Researcher: The site on this serine/threonine protein kinase mixes exposed aromatic rings, charged side chains and loop backbone, so a binder has to cover greasy surface while satisfying the polar groups beside it. We start with a helical minibinder of 94 residues.

Target: MQEEKKKIVDIKELGLSGGDFNLPLLSQLAGKEIVIREIRFGEGKFGKYAVVKLDSGEEYRTTSEVIMKQLEKMQQVLQDSMVKARVKKVRNYYILD

Starting binder: SLERIAEMFIRGVARGDLREAAEALVFLLDTMIENGRNGRAELRRLRRRAGPKLRRSVELAEEQLRAVREGRSPETISRLHREVERARREAVSQ

Predicted complex (target, then binder):
């Protein structure tokens, strides 16, 4: 709902302090090929996650243990290269292939 | 663990901390989906404990988990995910 007059809003009320929760899930790209440009890892009060930045500039989050391990192993390569992979659903979980 | 995150949801509801409860729900759901965890009973328990402001969010999460497990189309799963996110934002904004 848009306000008719300006009011002071605490940045916490906008949800920006947990901005990574607004990112789409990487698993939503299942079946698609992606080119990973950057990764970052986070740990919130609920647990660990990762964020993947694609060559398009779009960011996606994941809590997949398998994918996070794959991302950890590619950190050094990403310092000077981008990584091409396909997001795959394998029966009931997700991988990069 | 999934149980710890579920307890954080329940604690958040009991304390009236709708942001913490909603964020715990989303993280729990994402983890179940992306790691292939069976969480049907857990989400049912959370639905009983959610209260009026978060009940719709939990119901949508149950629907999304079901859709993923049934192999529904990526478009259907994405739509449900957006509905869960919208319900979360609405609950927190109250």
């Amino acid at each position: 709902m848009q306000e008719e007059k300006k009011k002071i809003v605490d940045i916490k009320e906008l949800g920006l302090s947990g901005g990574d929760f607004n990112l789409p899930l990487l698993s939503q790209l299942a079946g698609k090929e992606i080119v990973i440009r950057e990764i970052r890892f986070g740990e919130g009060k609920f647990g660990k996650y990762a964020v993947v930045k694609l060559d398009s500039g779009e960011e996606y989050r994941t809590t997949s243990e398998v994918i996070m391990k794959q991302l950890e192993k590619m950190q050094q390569v990403l310092q000077d290269s981008m990584v091409k992979a396909r997001v795959k659903k394998v029966r009931n979980y997700y991988i990069l292939d | 663990s999934l149980e710890r995150i579920a307890e954080m949801f329940i604690r958040g509801v009991a304390r009236g901390d709708l942001r913490e409860a909603a964020e715990a729900l989303v993280f729990l759901l994402d983890t179940m989906i992306e790691n292939g965890r069976n969480g049907r009973a857990e989400l049912r328990r959370l639905r009983r404990r959610a209260g009026p402001k978060l009940r719709r969010s939990v119901e949508l999460a149950e629907e999304q988990l079901r859709a993923v497990r049934e192999g529904r189309s990526p478009e259907t799963i994405s739509r449900l995910h957006r509905e869960v996110e919208r319900a979360r934002r609405e609950a927190v904004s109250q």

Modeller: All structures and binding changes here come from computation, not laboratory measurement. Each step is compared with the baseline, the best design so far. Substituted residues belong to the binder, and the partners they touch belong to the target.

Researcher: V26, in helix 2, rests against target F21. Is V26Q expected to enhance or reduce affinity?

Modeller: It is expected to enhance it, and becomes the baseline. Q26 still lies against F21. Binder E34 gains a hydrogen bond to the target's S27 backbone, while binder H81 loses its bond to Q28. Glutamine may suit a partly exposed helical position, though the contacts offer no clear explanation.

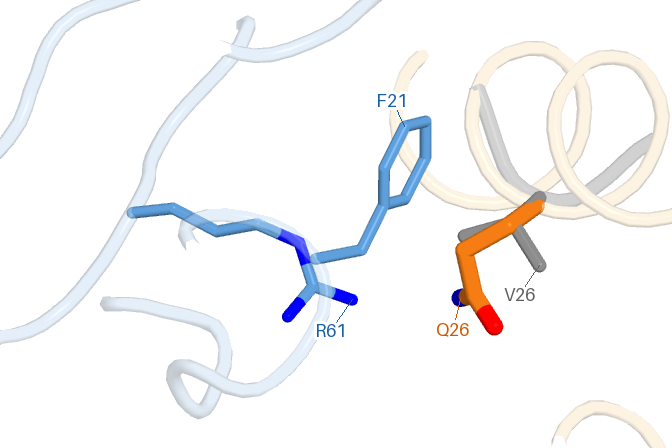
V26Q near target F21 and R61, with the old side chain gray, the new one orange and target residues blue. In every panel, a dashed line is a polar contact in that particular model; the discussion ignores those that don't recur across predictions.

Researcher: R88, in helix 5, hydrogen-bonds to the F21 backbone. Does R88Q disrupt association?

Modeller: Yes, in the prediction, so it is dropped. Q88 makes no lasting contact, and the salt bridge from binder E85 to target R61 is among the losses elsewhere. Glutamine probably lacks arginine's reach.

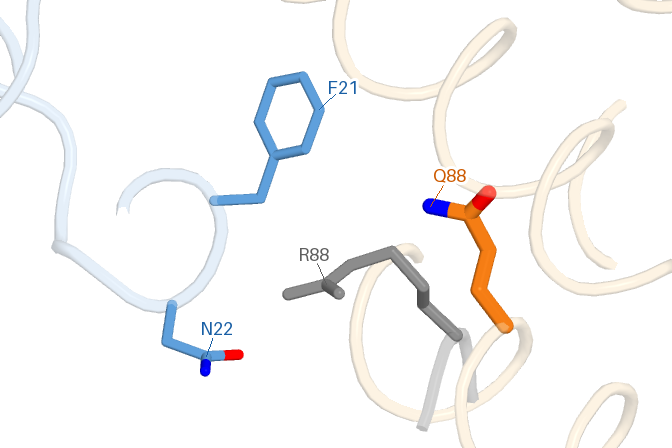
R88Q with target F21 and N22.

Researcher: E20, in helix 2, forms a salt bridge with K45. Will the target be bound less tightly after E20Q?

Modeller: No, about equally tightly by prediction, and the baseline stays. Q20 hydrogen-bonds to K45, suggesting that a neutral polar partner can serve this lysine.

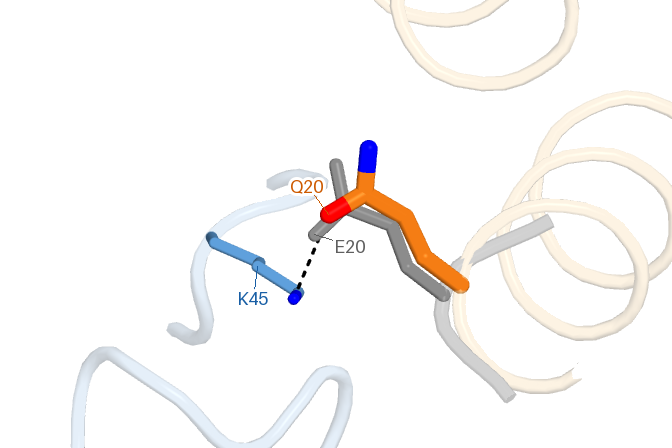
E20Q with target K45.

Researcher: I33, in helix 2, only grazes S27, N92 and Y94. Is I33R predicted to strengthen or weaken binding?

Modeller: Neither; predicted binding stays about the same, and we keep isoleucine. Arginine brushes more of the surface without settling on a partner, while binder E34 loses its hold on target T62 and the S27 backbone.

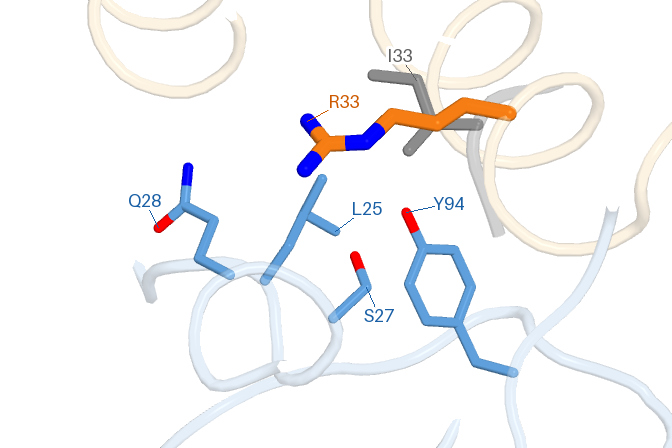
I33R with target L25, S27, Q28 and Y94.

Researcher: Next come R4D, R37Y and I77V. R4, in helix 1, hydrogen-bonds to the backbone of K45 and F46. Loop residue R37 skims E65, and I77 has no regular partner. Is the set expected to enhance or reduce affinity?

Modeller: It is expected to do neither, and is not kept. D4 loses the backbone bonds, Y37 hydrogen-bonds to E65, and V77 grazes Q28. Either R4's bonds matter little or the changes offset each other.

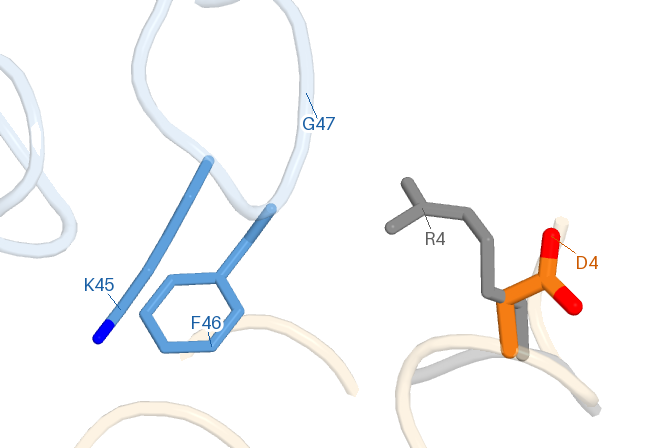
R4D with target K45, F46 and G47.

Researcher: E34, in helix 2, hydrogen-bonds to the side chains of S27, T62 and T63 and the backbone of S27, T63 and S64. Does E34N disrupt association?

Modeller: Yes, predicted association is severely disrupted, and E34 stays. Asparagine retains bonds to S27 and T63 and touches S64, but loses T62 and the backbone bonds. Glutamate's length and charged carboxylate probably let it accept hydrogen bonds throughout this cluster of hydroxyls and backbone amides.

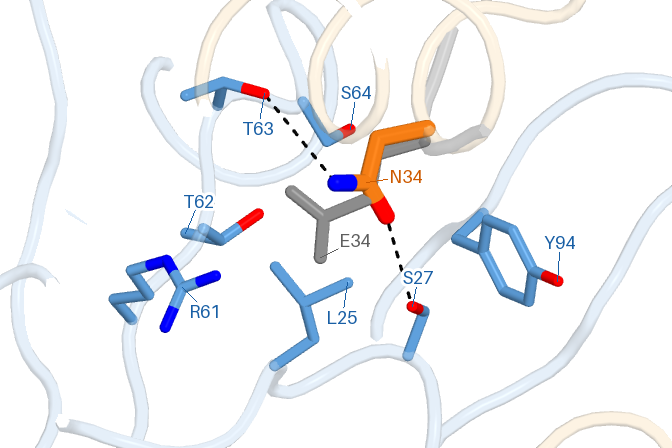
E34N with target S27, T62, T63 and S64.

Researcher: In helix 2, E23 lies against F21 and F46, and T31 has a backbone hydrogen bond with T63. Loop residue G71 has no steady partner. Will the target be bound less tightly after E23D, T31N and G71D?

Modeller: No, more tightly in the model, and all three enter the baseline. D23 and N31 preserve the old contacts, while D71 adds a salt bridge to K89. Binder D30 now also presses on T63, and binder R88 loses its backbone bond to F21. The new charge pair is a plausible contributor, but its effect is not isolated.

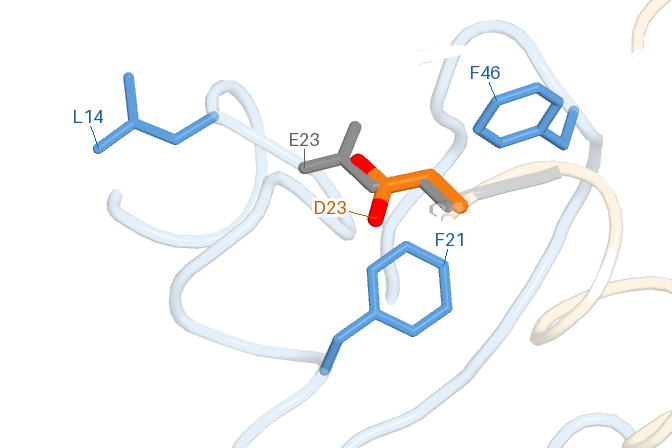
E23D with target L14, F21 and F46.

Researcher: Consider M8V, E34K, N35P and R88I. M8 covers K45 and F46, E34 occupies its polar cluster, N35 bonds to the T63 and E65 backbone, and R88 leans on F21. Is this variant predicted to strengthen or weaken binding?

Modeller: It is predicted to weaken it greatly, and is discarded. No reliable bound arrangement emerges. Lysine cannot accept glutamate's hydrogen bonds, and proline could distort the end of helix 2, though the causes cannot be separated.

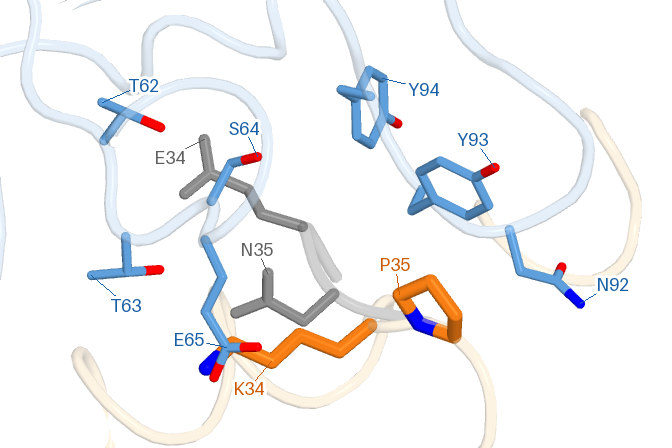
E34K and N35P laid onto the earlier design's pose, near target T62, T63, S64 and E65.

Researcher: E34S and N35H change the same neighboring pair, together with S78N in helix 5, where serine just brushes Q28. Is affinity expected to rise or fall?

Modeller: It is expected to fall sharply, so the baseline stands. The model cannot place this binder with confidence. Serine is probably too short to span the cluster, and histidine may not reproduce N35's backbone bonds.

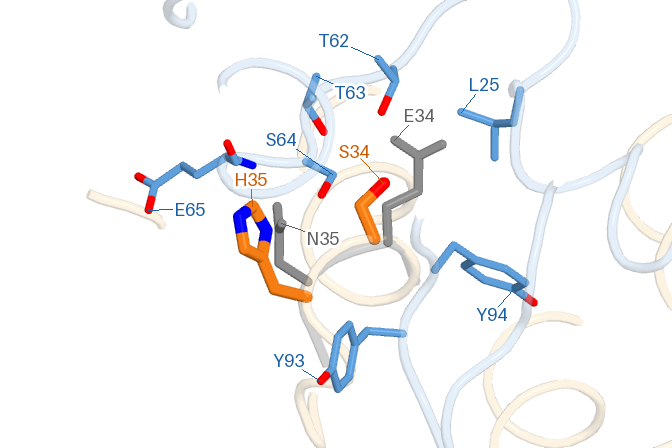
E34S and N35H with target T62, T63, S64 and E65.

Researcher: Do F27L, E34D and E85R disrupt association? F27, in helix 2, contacts F21, F46, G47 and T63. E34 holds its cluster, and E85, in helix 5, skirts L23, P24 and R61.

Modeller: Yes, predicted association suffers heavily, and none is kept. L27 touches only the phenylalanines, and R85 bonds to the N22 backbone. D34 still bonds to S27 and T63 but loses T62 and the S27 and S64 backbone. That resembles E34N and suggests charge cannot replace reach, although the other substitutions may contribute.

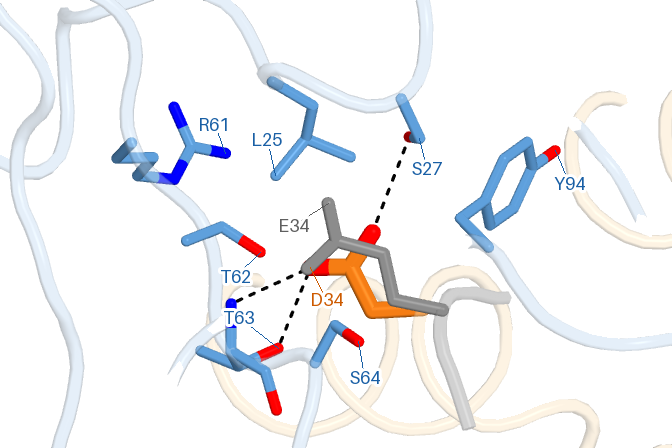
E34D with target S27, T62, T63 and S64.

Researcher: Now F27Y, I33L, E34R and Q64F. F27 and E34 start with those same contacts, I33 rests on Y94, and Q64, in helix 4, grazes Q28. Will the target be bound less tightly?

Modeller: Yes, far less tightly by prediction, and the set is rejected. The placement is too uncertain to read contacts from. Arginine puts a bulky donor where an acceptor sat, which may be enough, but it is not tested alone.

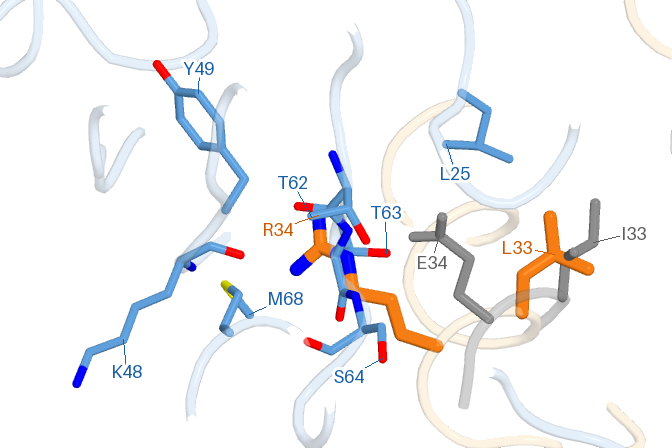
E34R and I33L laid onto the earlier design's pose, near target L25, T62, T63 and S64.

Researcher: In this baseline R37 forms a salt bridge with E65, E85 skirts R61, and R88 touches F21. Is the R37Q, E85S, R88K variant predicted to strengthen or weaken binding?

Modeller: It is predicted to weaken it, so we leave it behind. None of the new side chains holds a contact. Losing the E65 pairing may hurt, and lysine, like glutamine earlier, seems unable to replace R88 beside F21.

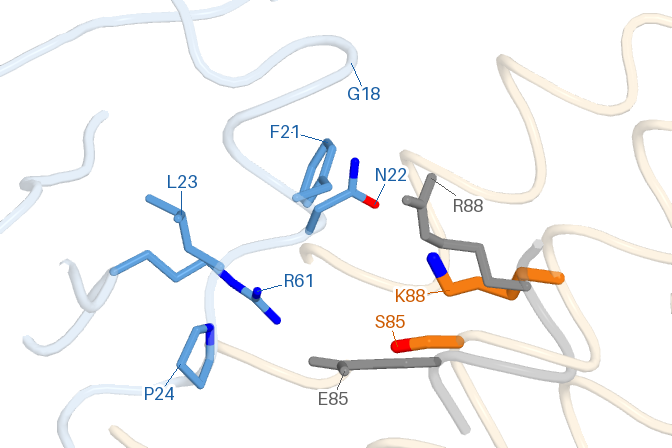
R88K and E85S with target F21, N22, P24 and R61.

Researcher: What about E20D, A24Q, D71Q and R89P? E20 pairs with K45, A24 sits against F46, D71 pairs with K89, and binder R89, in helix 5, has no regular partner. Is the expected effect enhancing or reducing?

Modeller: Strongly reducing, as modelled, and the baseline is unchanged. D20 and Q24 keep their partners, but the K89 salt bridge disappears, and helix 1 loses contacts with K45 and F46. Glutamine may crowd F46, and proline may destabilize helix 5.

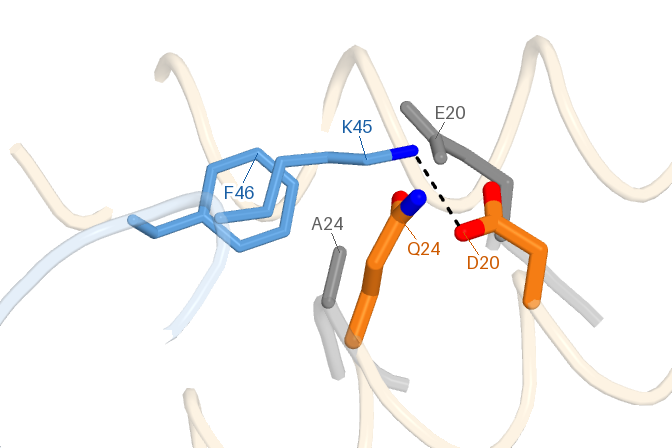
E20D and A24Q with target K45 and F46.

Researcher: Q26 and R88 touch F21, and N35 bonds to the T63 and E65 backbone. D30, in helix 2, contacts L25 and T63 and pairs with R61. Do Q26D, D30H, N35Q and R88H disrupt association?

Modeller: Yes, drastically in the prediction, and they are dropped. No convincing complex forms, even with E34 retained. Removing the acid facing R61 and lengthening N35 are plausible causes, though neither is isolated.

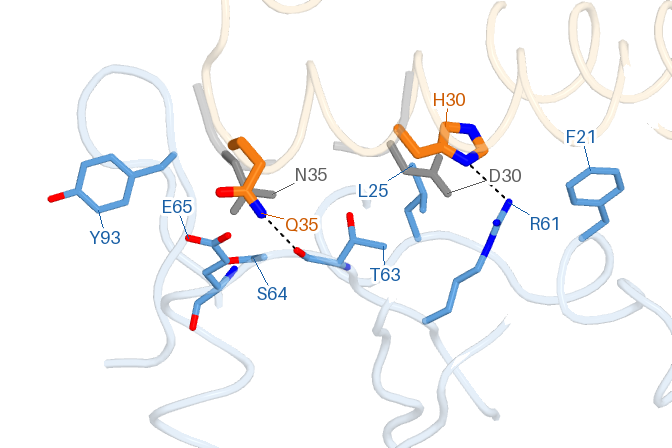
N35Q and D30H with target L25, R61, T63 and E65.

Researcher: Take F27G, D30E, V68E and E85R. F27 lies against F21 and F46, D30 pairs with R61, and E85 skirts it. V68, in helix 4, hydrogen-bonds to K89 through its backbone. Will the target be bound less tightly?

Modeller: Yes, predicted binding is looser, so none carries forward. G27 scarcely reaches the aromatic rings, E30 keeps R61 but loses T63, and R85 grazes N22. E68 adds a salt bridge to K89 and a hydrogen bond to Y94. Those gains apparently cannot offset losses such as the phenyl ring.

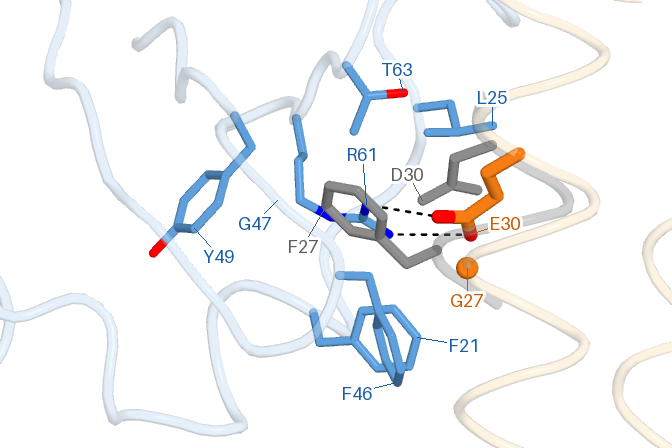
D30E and F27G with target F21, F46, R61 and T63.

Researcher: T76, in helix 5, has no stable contact with the target. Is T76E predicted to strengthen or weaken binding?

Modeller: Neither; the prediction hardly moves, and threonine stays. E76 finds no partner either, as expected away from the interface, although binder N35 no longer rests on S64.

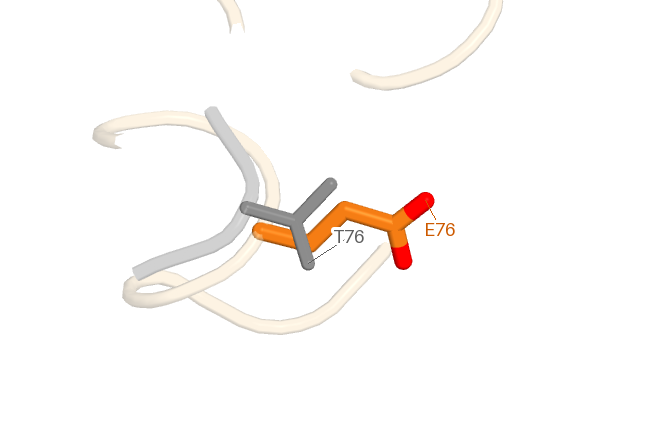
T76E, with no target residue close enough to be drawn.

Researcher: Next are L18G, E62Q, S78D and E85A. L18, in helix 2, and E62, in helix 4, lack steady partners. S78 brushes Q28, and E85 skirts L23, P24 and R61. Is the set expected to enhance or reduce affinity?

Modeller: It is expected to enhance it, and becomes the baseline. D78 still only brushes Q28, the others make no lasting contact, and binder I33 now rests on target L25. The contacts do not really explain the gain, and no single substitution can take credit.

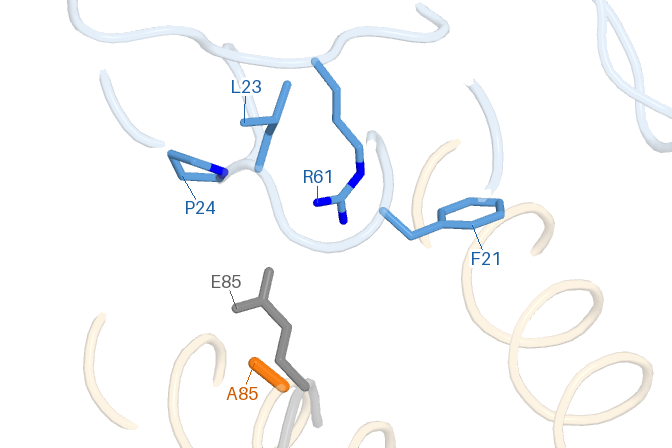
E85A with target F21, L23, P24 and R61.

Researcher: I5, in helix 1, and A24 both lie against F46, while E34 bonds to S27 and the T62 to S64 stretch. Do I5M, A24E and E34Y disrupt association?

Modeller: Yes, predicted association is badly disrupted, and the baseline stays. The model finds no dependable pose. Tyrosine probably cannot fit or reproduce the carboxylate's bonds, and E24 would bring a charge against an aromatic face.

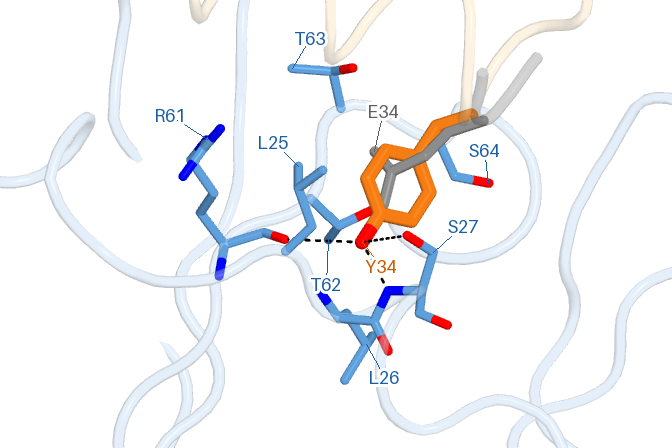
E34Y with target L25, S27, T62, T63 and S64.

Researcher: Which design comes out best overall?

Modeller: The one carrying L18G, E23D, V26Q, T31N, E62Q, G71D, S78D and E85A. It is predicted to bind far better than the start, with a confidently modelled interface.

Final binder: SLERIAEMFIRGVARGDGREAADALQFLLDNMIENGRNGRAELRRLRRRAGPKLRRSVELAQEQLRAVREDRSPETIDRLHREVARARREAVSQ

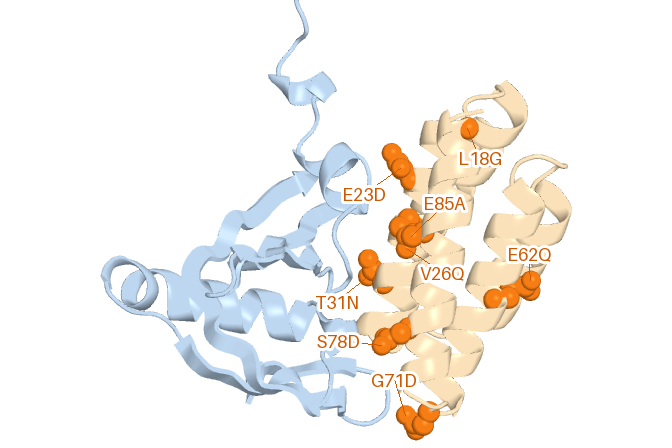
The final complex, with the target pale blue, the binder pale orange and side chains that differ from the start as orange spheres.

Researcher: What does this target want from a binder?

Modeller: Above all, the predictions favor glutamate at binder position 34, reaching target S27, T62, T63 and S64. Every variant replacing it fares far worse, although only asparagine is tested alone. Beside it, they favor keeping D30 opposite target R61 and N35 against the target backbone.

The target's F21 and F46 appear to want close cover, from a ring at binder position 27, a small side chain at 24, and nonpolar I5 and M8. Arginine is preferred at 88 beside F21, and glutamine over valine at 26. At the edges, the best design pairs binder D71 with target K89 and binder R37 with target E65, while position 20 can be an acid or an amide.

The predictions argue against shortening, enlarging or reversing the charge of E34. More tentatively, since the evidence comes from combined substitutions, they discourage stripping the ring from 27, crowding 24 and putting proline into the helices.